Reading an antibody interface with Oligella isochorismatase

The starting design was an antibody Fv set against a largely acidic face of isochorismatase from Oligella. All structures and binding outcomes here came from computation, not experiment.

Target: MQEELINIVAKALEIAPEEIAVEDNLMVVGLHSLALMTITEQIAQRYNRPVSFAALMQNPTIQAWEQLLNS

Starting design: VH: QVQLVQSGAEVKKPGASVKVSCKASGYIYGGNRIHWVRQAPGQGLEWMGTIYLGVGIANYAQKFQGRVSMTRDTSTSTVYMELSSLRYEDTAVYYCARLDSIIDEETDRVVALGLPYWGQGTLVTVSS VL: QSVLTQPASVSGSPGQSITISCTGTSSDVRKFKVISWYQQHPGKAPKLMIYEVSKRASGVSSRFSGSKSGNTASLTISGLQAEDEADYYCFSLAGPRLYVFGGGTKLTVL

The predicted pose of the binder on its target:
């Protein structure tokens, strides 16, 4: 799951996955509304799980999103 | 087509500041980042930092923290590097370079292509 | 902070092969996954030769190849020619969104 989330985020931000640490605040990395829309759509499709922007923005890190999706 | 055009050479006194511009043209996938690299006479390449063109977030080498500021003007597609409290050892050619990326069709991963696009360089001379 | 160590100089004869090393000292092994190599002739901006350890940039001769073993990346130039005489730099991540160049290697073709 974590590797898949890294790849989803990397594609949405148009950067290589090696440039993202799982503990990074994605707002500092460049997370913006269009990327967040793409990420939520990919999460819903890949994990069959709708998530809100508010839920993702509460702790905008790949670590936190993995925990959210595993709960 | 990506092209990076930098501002002209500058002569500054110790303690002053310099602001170098880099106008980027052309869009490329994953090319929202501009790196600043300098090279003192007879010396190697030194990475100074990176700015994201879209969101204006910058990351600096520790050596330059507190002296360097990288900003952008999205309306003109131009980034700026400002170095303050200049010293004689800041005499160098300053380059902007654009990171390029693609999606690898076989792996569906973003692949960084390094820095295929470089500005022509801006000579900054610090002398009294 | 991470340091990339290159030999100060290497030399070879026309037609031979040479290898330039780039060794990292960082404890973060993720940082050494993305290596690129640059050629710089005097008075010119650097030119991208190799990216992602071993992939040649567009228009770069197949005489240039890259590899990695552990914390050491290598640039190999086969069939050495006079125009290959230049400075060569490796470039990699030093941390999250932080980068570093190697110290540079002067290649002399004798």
């Amino acid at each position: 799951m974590q590797e898949e989330l890294i790849n989803i985020v990397a594609k949405a931000l148009e950067i290589a996955p090696e440039e993202i640490a799982v503990e990074d605040n994605l707002m500092v990395v460049g997370l913006h509304s269009l990327a967040l829309m793409t990420i939520t759509e990919q999460i819903a499709q890949r994990y069959n799980r709708p998530v809100s922007f508010a839920a993702l923005m509460q702790n905008p890190t790949i670590q936190a999103w993995e925990q959210l999706l595993n709960s | 087509q990506v092209q990076l055009v930098q501002s002209g050479a500058e002569v500054k006194k110790p303690g002053a500041s310099v602001k170098v511009s880099c106008k980027a043209s052309g869009y490329i996938y994953g090319g929202n980042r501009i790196h600043w690299v300098r090279q003192a006479p007879g010396q190697g390449l030194e990475w100074m930092g990176t700015i994201y063109l879209g969101v204006g977030i910058a990351n600096y080498a520790q050596k330059f923290q507190g002296r360097v500021s990288m900003t952008r003007d999205t309306s003109t597609s131009t980034v700026y590097m400002e170095l303050s409290s200049l010293r004689y050892e800041d005499t160098a050619v300053y380059y902007c370079a654009r990171l390029d990326s693609i999606i690898d069709e076989e792996t569906d991963r973003v692949v960084a292509l390094g820095l295929p696009y470089w500005g022509q360089g801006t000579l900054v001379t610090v002398s009294s | 902070q991470s340091v990339l160590t290159q030999p100060a100089s290497v030399s070879g004869s026309p037609g031979q092969s040479i290898t330039i090393s780039c060794t990292g000292t960082s404890s973060d092994v993720r940082k050494f996954k993305v290596i690129s190599w640059y050629q710089q002739h005097p008075g010119k901006a650097p030119k991208l030769m190799i990216y992602e350890v071993s992939k040649r940039a567009s228009g770069v001769s197949s005489r240039f190849s890259g590899s990695k073993s552990g914390n050491t990346a290598s640039l190999t130039i086969s069939g050495l020619q006079a125009e290959d005489e230049a400075d060569y730099y490796c470039f990699s991540l030093a941390g999250p969104r932080l980068y570093v160049f190697g110290g540079g290697t002067k290649l002399t073709v004798l």

Residues are numbered sequentially along each chain, not by an antibody convention. Heavy-chain CDR-H1 gathered around target E14, CDR-H2 lay against target V28 and V29, and CDR-H3 covered target K11, I15 and A16. The light-chain loops met target E18, E19 and D24. Each step was compared with the incumbent, the best design so far.

1. Heavy-chain I57V shortened a side chain that packed on target V28. No net effect on binding was predicted. Valine only grazed V28, suggesting that the extra methyl group mattered little.

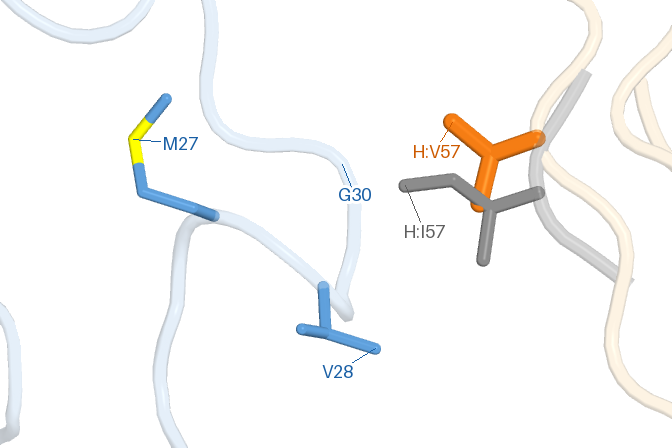
Heavy-chain I57V near target M27, V28 and G30, with the old side chain gray, the new one orange and target residues blue. In every panel, a dashed line is a polar contact in that particular model; some don't hold up in repeat predictions, and the text doesn't count them.

2. Heavy-chain V110K and light-chain L93K replaced residues resting on target K11, I15 and A16, and on target E18, respectively. The predicted interaction became far weaker. No reliable pose emerged; lysine probably suited the nonpolar patch beside K11 poorly, though either mutation could have been responsible.

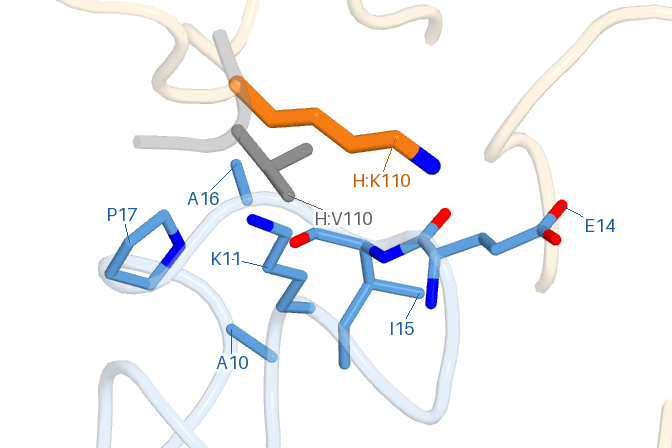
Heavy-chain V110K with target A10, K11, I15 and A16.

3. Heavy-chain Y29F/V110P altered that valine and a tyrosine that hydrogen-bonded to the target K11 backbone and lay against E14. The computed outcome was negative for binding. The pose was uncertain. Phenylalanine lacks the bonding hydroxyl and proline constrains a loop, so both were plausible causes.

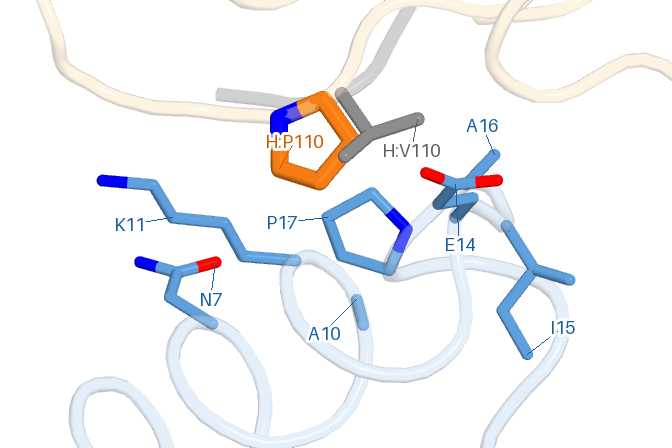
Heavy-chain V110P with target K11, I15 and A16.

4. Heavy-chain L99G removed a CDR-H3 side chain that just brushed target E19. This made for a better predicted binder and became the incumbent. Glycine made no lasting contact, but heavy-chain Y27 now packed on target E14, heavy-chain N32 hydrogen-bonded to it, and the heavy-chain D108 backbone bonded to target N7. Removing bulk may have let the loops settle.

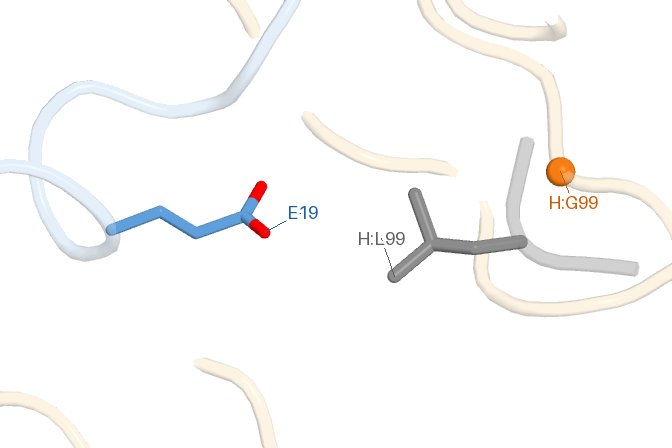
Heavy-chain L99G beside target E19.

5. Heavy-chain I57V/S101T changed the isoleucine on target V28 and a serine at the edge of target E14. Predicted binding was essentially unchanged. Threonine packed on target I15, but heavy-chain Y27 and Y29 lost contacts with E14, perhaps cancelling the gain.

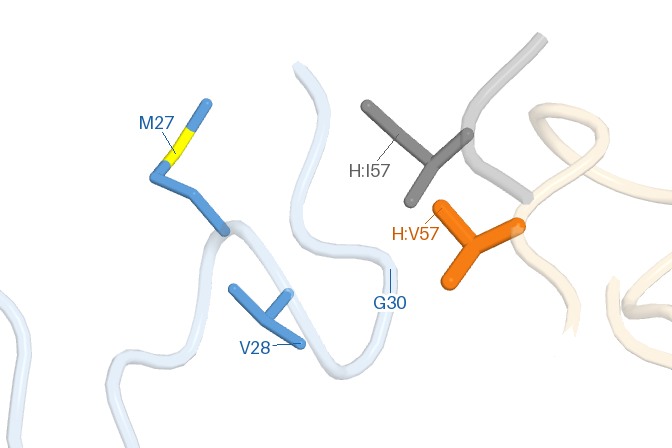
Heavy-chain I57V near target M27, V28 and G30.

6. Heavy-chain I103T put a small polar residue where isoleucine had lightly touched target K11. The modelled interaction was much weaker than the incumbent's. No dependable pose remained. So faint a contact hardly explained this; isoleucine may have supported the shape of CDR-H3.

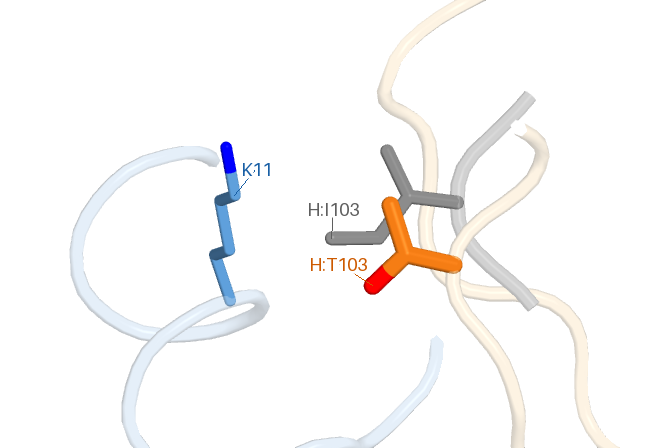
Heavy-chain I103T beside target K11.

7. Heavy-chain G30D/R33Y/I103L changed a glycine whose backbone bonded to target E14, an arginine salt-bridged to target E19, and the isoleucine near target K11. The computed result was strongly negative for binding. The complex could not be placed with confidence. Adding an acid while removing a base probably clashed with this acidic surface.

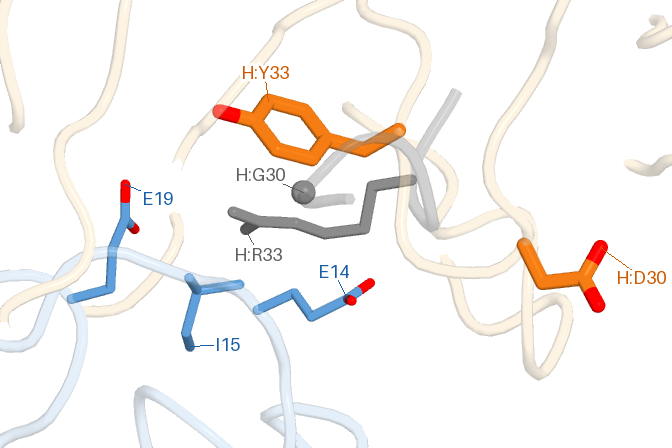
Heavy-chain R33Y and G30D with target E14, I15 and E19.

8. Heavy-chain G54L/I102Y and light-chain G95S altered positions with no regular target contact. They gave a better predicted binder and were carried forward. Leucine just reached target H32, while the others stayed clear of the target. The contacts did not explain the gain.

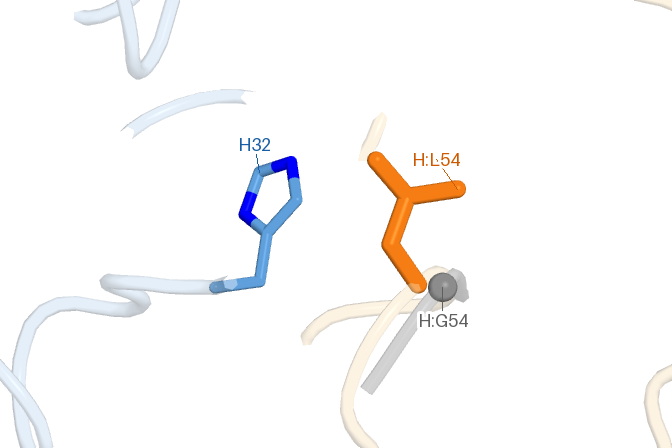
Heavy-chain G54L beside target H32.

9. Heavy-chain N59D/D108N came with light-chain R97K. N59 had skimmed target V28, R97 had packed on it, and D108 had bonded to target N7 and formed a salt bridge with K11. Severe impairment of binding was predicted. N108 kept only a hydrogen bond to K11, and K97 scarcely reached V28 and V29. Losing the charge pair likely contributed.

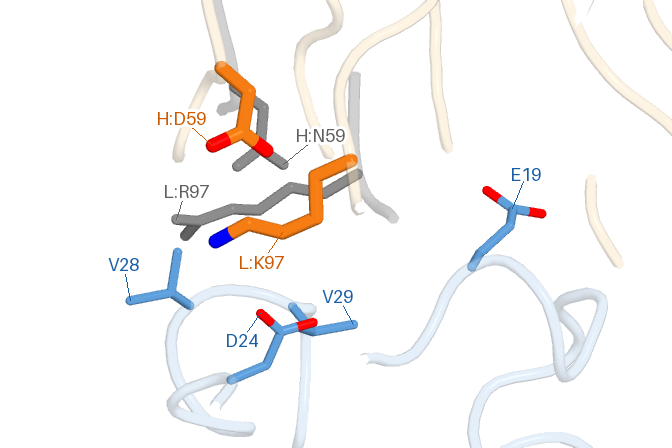
Light-chain R97K and heavy-chain N59D with target E19, D24, V28 and V29.

10. Heavy-chain Y27W/I57R replaced a tyrosine that bonded to and packed on target E14, and the isoleucine on target V28. The interaction was predicted to be far weaker. No trustworthy pose was found. Tryptophan lacks the hydroxyl, and arginine brings charge to a nonpolar contact; either could have hurt.

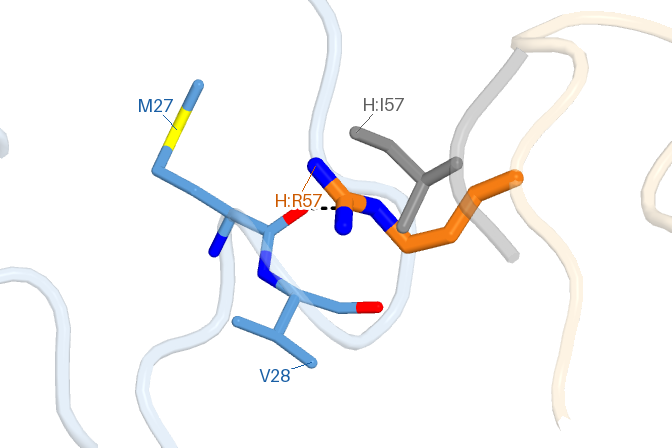
Heavy-chain I57R near target M27 and V28.

11. Heavy-chain N32D/R109T changed a hydrogen-bond partner of target E14 and an arginine grazing target N7 and P17. Computed binding fell sharply. D32 lost contact and T109 only brushed N7. Aspartate cannot donate asparagine's hydrogen bond, and both mutations made the binder more negative, probably a poor match here.

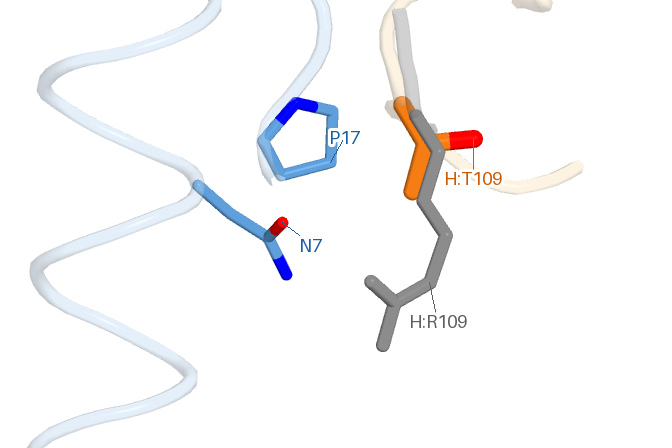
Heavy-chain R109T with target N7 and P17.

12. Heavy-chain G30E added an acid where the glycine backbone bonded to target E14. This made for a worse predicted binder. That bond disappeared, as did those from heavy-chain Y27 and N32 to E14, although heavy-chain Y29 gained one. Repulsion or crowding probably rearranged the loop.

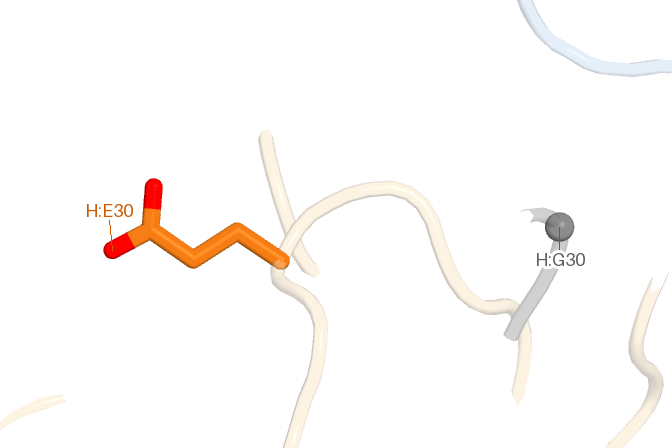
Heavy-chain G30E, with the old binder laid onto the new pose and no target residue near enough to draw.

13. Heavy-chain Y29H/Y52R and light-chain R97I replaced residues touching target K11 and E14, V29 and G30, and V28, respectively. A large impairment of binding was predicted. R52 bonded to the backbones of target L13 and V29, and I97 packed on V28 and V29. However, H29 barely met E14, and heavy-chain Y27 and N32 lost their bonds to it, which may have outweighed the new contacts.

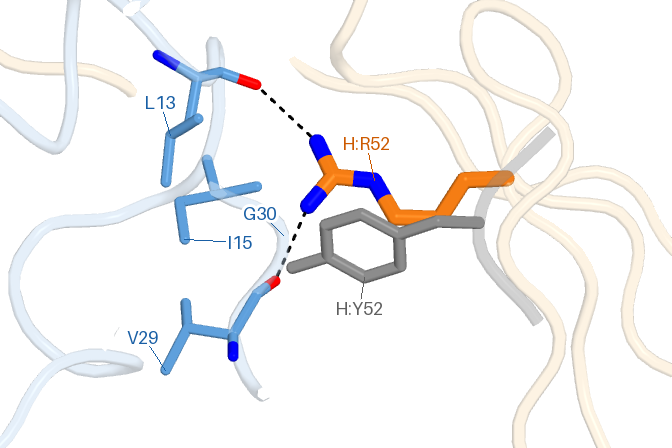
Heavy-chain Y52R with target L13, I15, V29 and G30.

14. Heavy-chain I57V and light-chain Y99H changed the isoleucine on target V28 and a tyrosine hydrogen-bonded to target E19. The predicted interaction grew stronger, and both mutations were kept. Valine still packed on V28, while histidine only grazed E19. The earlier neutrality of I57V hinted at histidine as the cause, but the background had changed and the contacts offered no explanation.

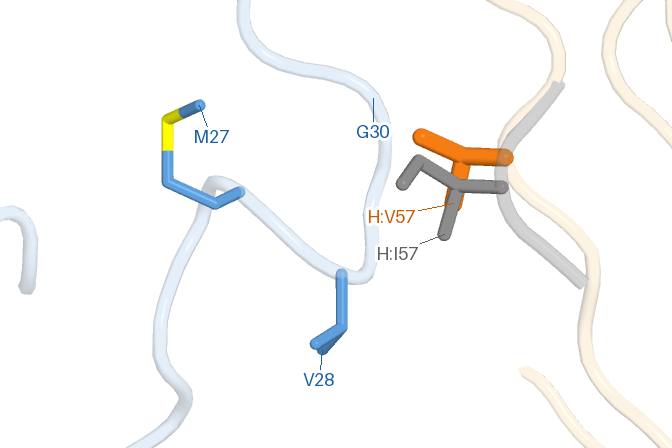
Heavy-chain I57V near target M27, V28 and G30.

15. Heavy-chain I28V and light-chain R97M altered an isoleucine skimming target E14 and an arginine that paired with target D24 and rested on V28 and V29. The computed outcome was flat for binding. Methionine kept the V29 packing and bonded backbone to backbone with target E19, while heavy-chain Y27 lost its hold on E14. The D24 salt bridge thus seemed replaceable.

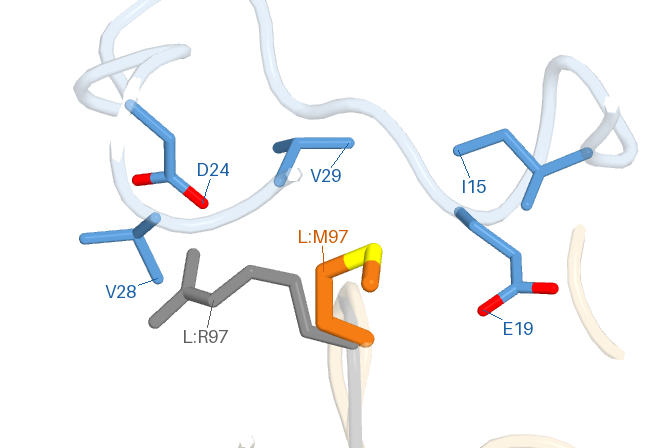
Light-chain R97M with target E19, D24, V28 and V29.

16. Heavy-chain A58T and light-chain K31Y changed residues without persistent target contact. The result was a better predicted binder, which became the incumbent. Tyrosine just touched target E18, light-chain P96 and R97 engaged target E19, and heavy-chain V57 moved from target V28 to G30. The benefit may have come from a shift in seating.

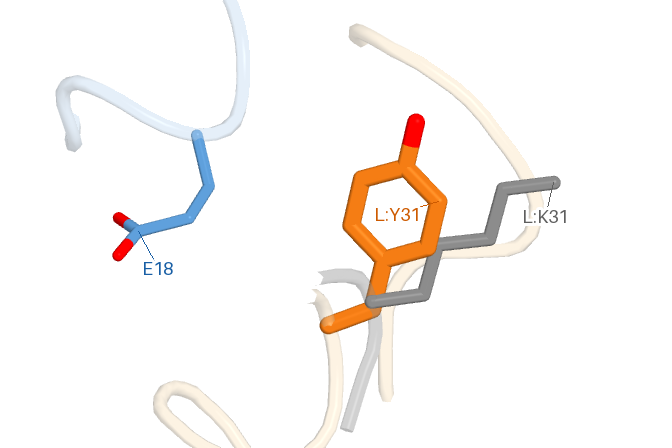
Light-chain K31Y beside target E18.

17. Light-chain K33S/R97Y replaced a lysine near target E18 and the arginine contacting target E19, D24 and V29. Impaired binding was predicted. Serine remained marginal, while tyrosine packed broadly and bonded to the target A21 backbone, without the salt bridge. Since methionine had been tolerated at 97, that loss alone was an unlikely cause; ring bulk or removing both positive charges may have mattered.

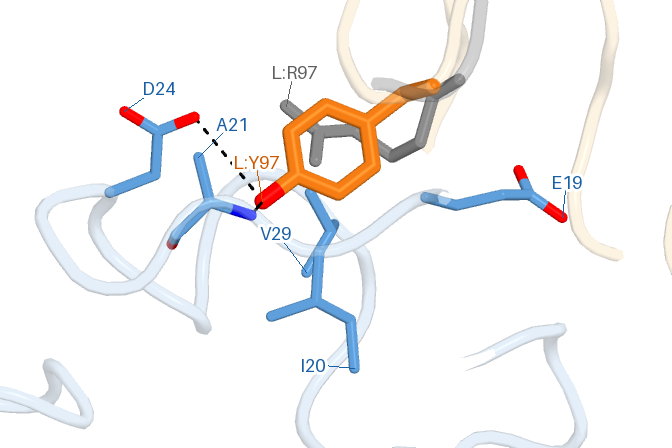
Light-chain R97Y with target E19, I20, A21, D24 and V29.

The best design came from step 16 and carried heavy-chain G54L/I57V/A58T/L99G/I102Y and light-chain K31Y/G95S/Y99H. It had a confidently modelled interface and was predicted to bind far better than the start.

Final design: VH: QVQLVQSGAEVKKPGASVKVSCKASGYIYGGNRIHWVRQAPGQGLEWMGTIYLLVGVTNYAQKFQGRVSMTRDTSTSTVYMELSSLRYEDTAVYYCARGDSYIDEETDRVVALGLPYWGQGTLVTVSS VL: QSVLTQPASVSGSPGQSITISCTGTSSDVRYFKVISWYQQHPGKAPKLMIYEVSKRASGVSSRFSGSKSGNTASLTISGLQAEDEADYYCFSLASPRLHVFGGGTKLTVL

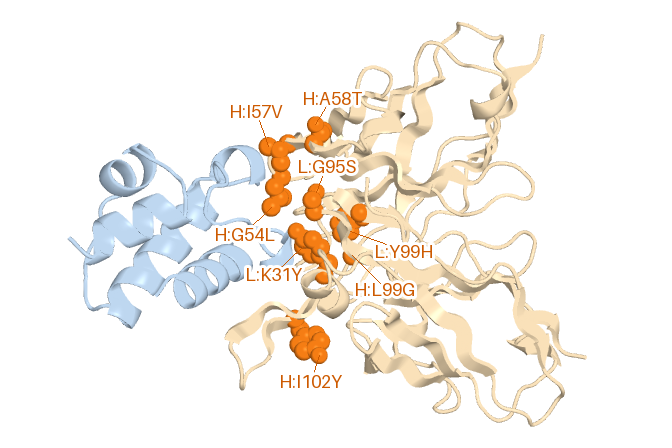
The whole final complex, with the target pale blue, the binder pale orange and side chains that differ from the start as orange spheres.

The predictions favored surrounding target E14 with neutral hydrogen-bond donors: heavy-chain Y27 and the G30 backbone, with Y29 packing alongside. They favored nonpolar heavy-chain I103 and V110 over target K11 and its neighbors, and heavy-chain Y52, V55 and V57 around target G30 and H32. Charges were best matched locally, with heavy-chain D108 facing target K11 and R46, heavy-chain R109 facing E18, and light-chain R97 facing D24, though methionine could stand in there. Light-chain V34 and L93 packed on target E18, and light-chain H99 ultimately hydrogen-bonded to E19.

The clearest things to avoid were an acid at heavy-chain 30 and threonine at heavy-chain 103. Combined mutations also warned, less directly, against an acid at heavy-chain 32 and charges at nonpolar contacts. Predicted gains came mostly from peripheral positions, with glycine at heavy-chain 99 the only one shown to help alone.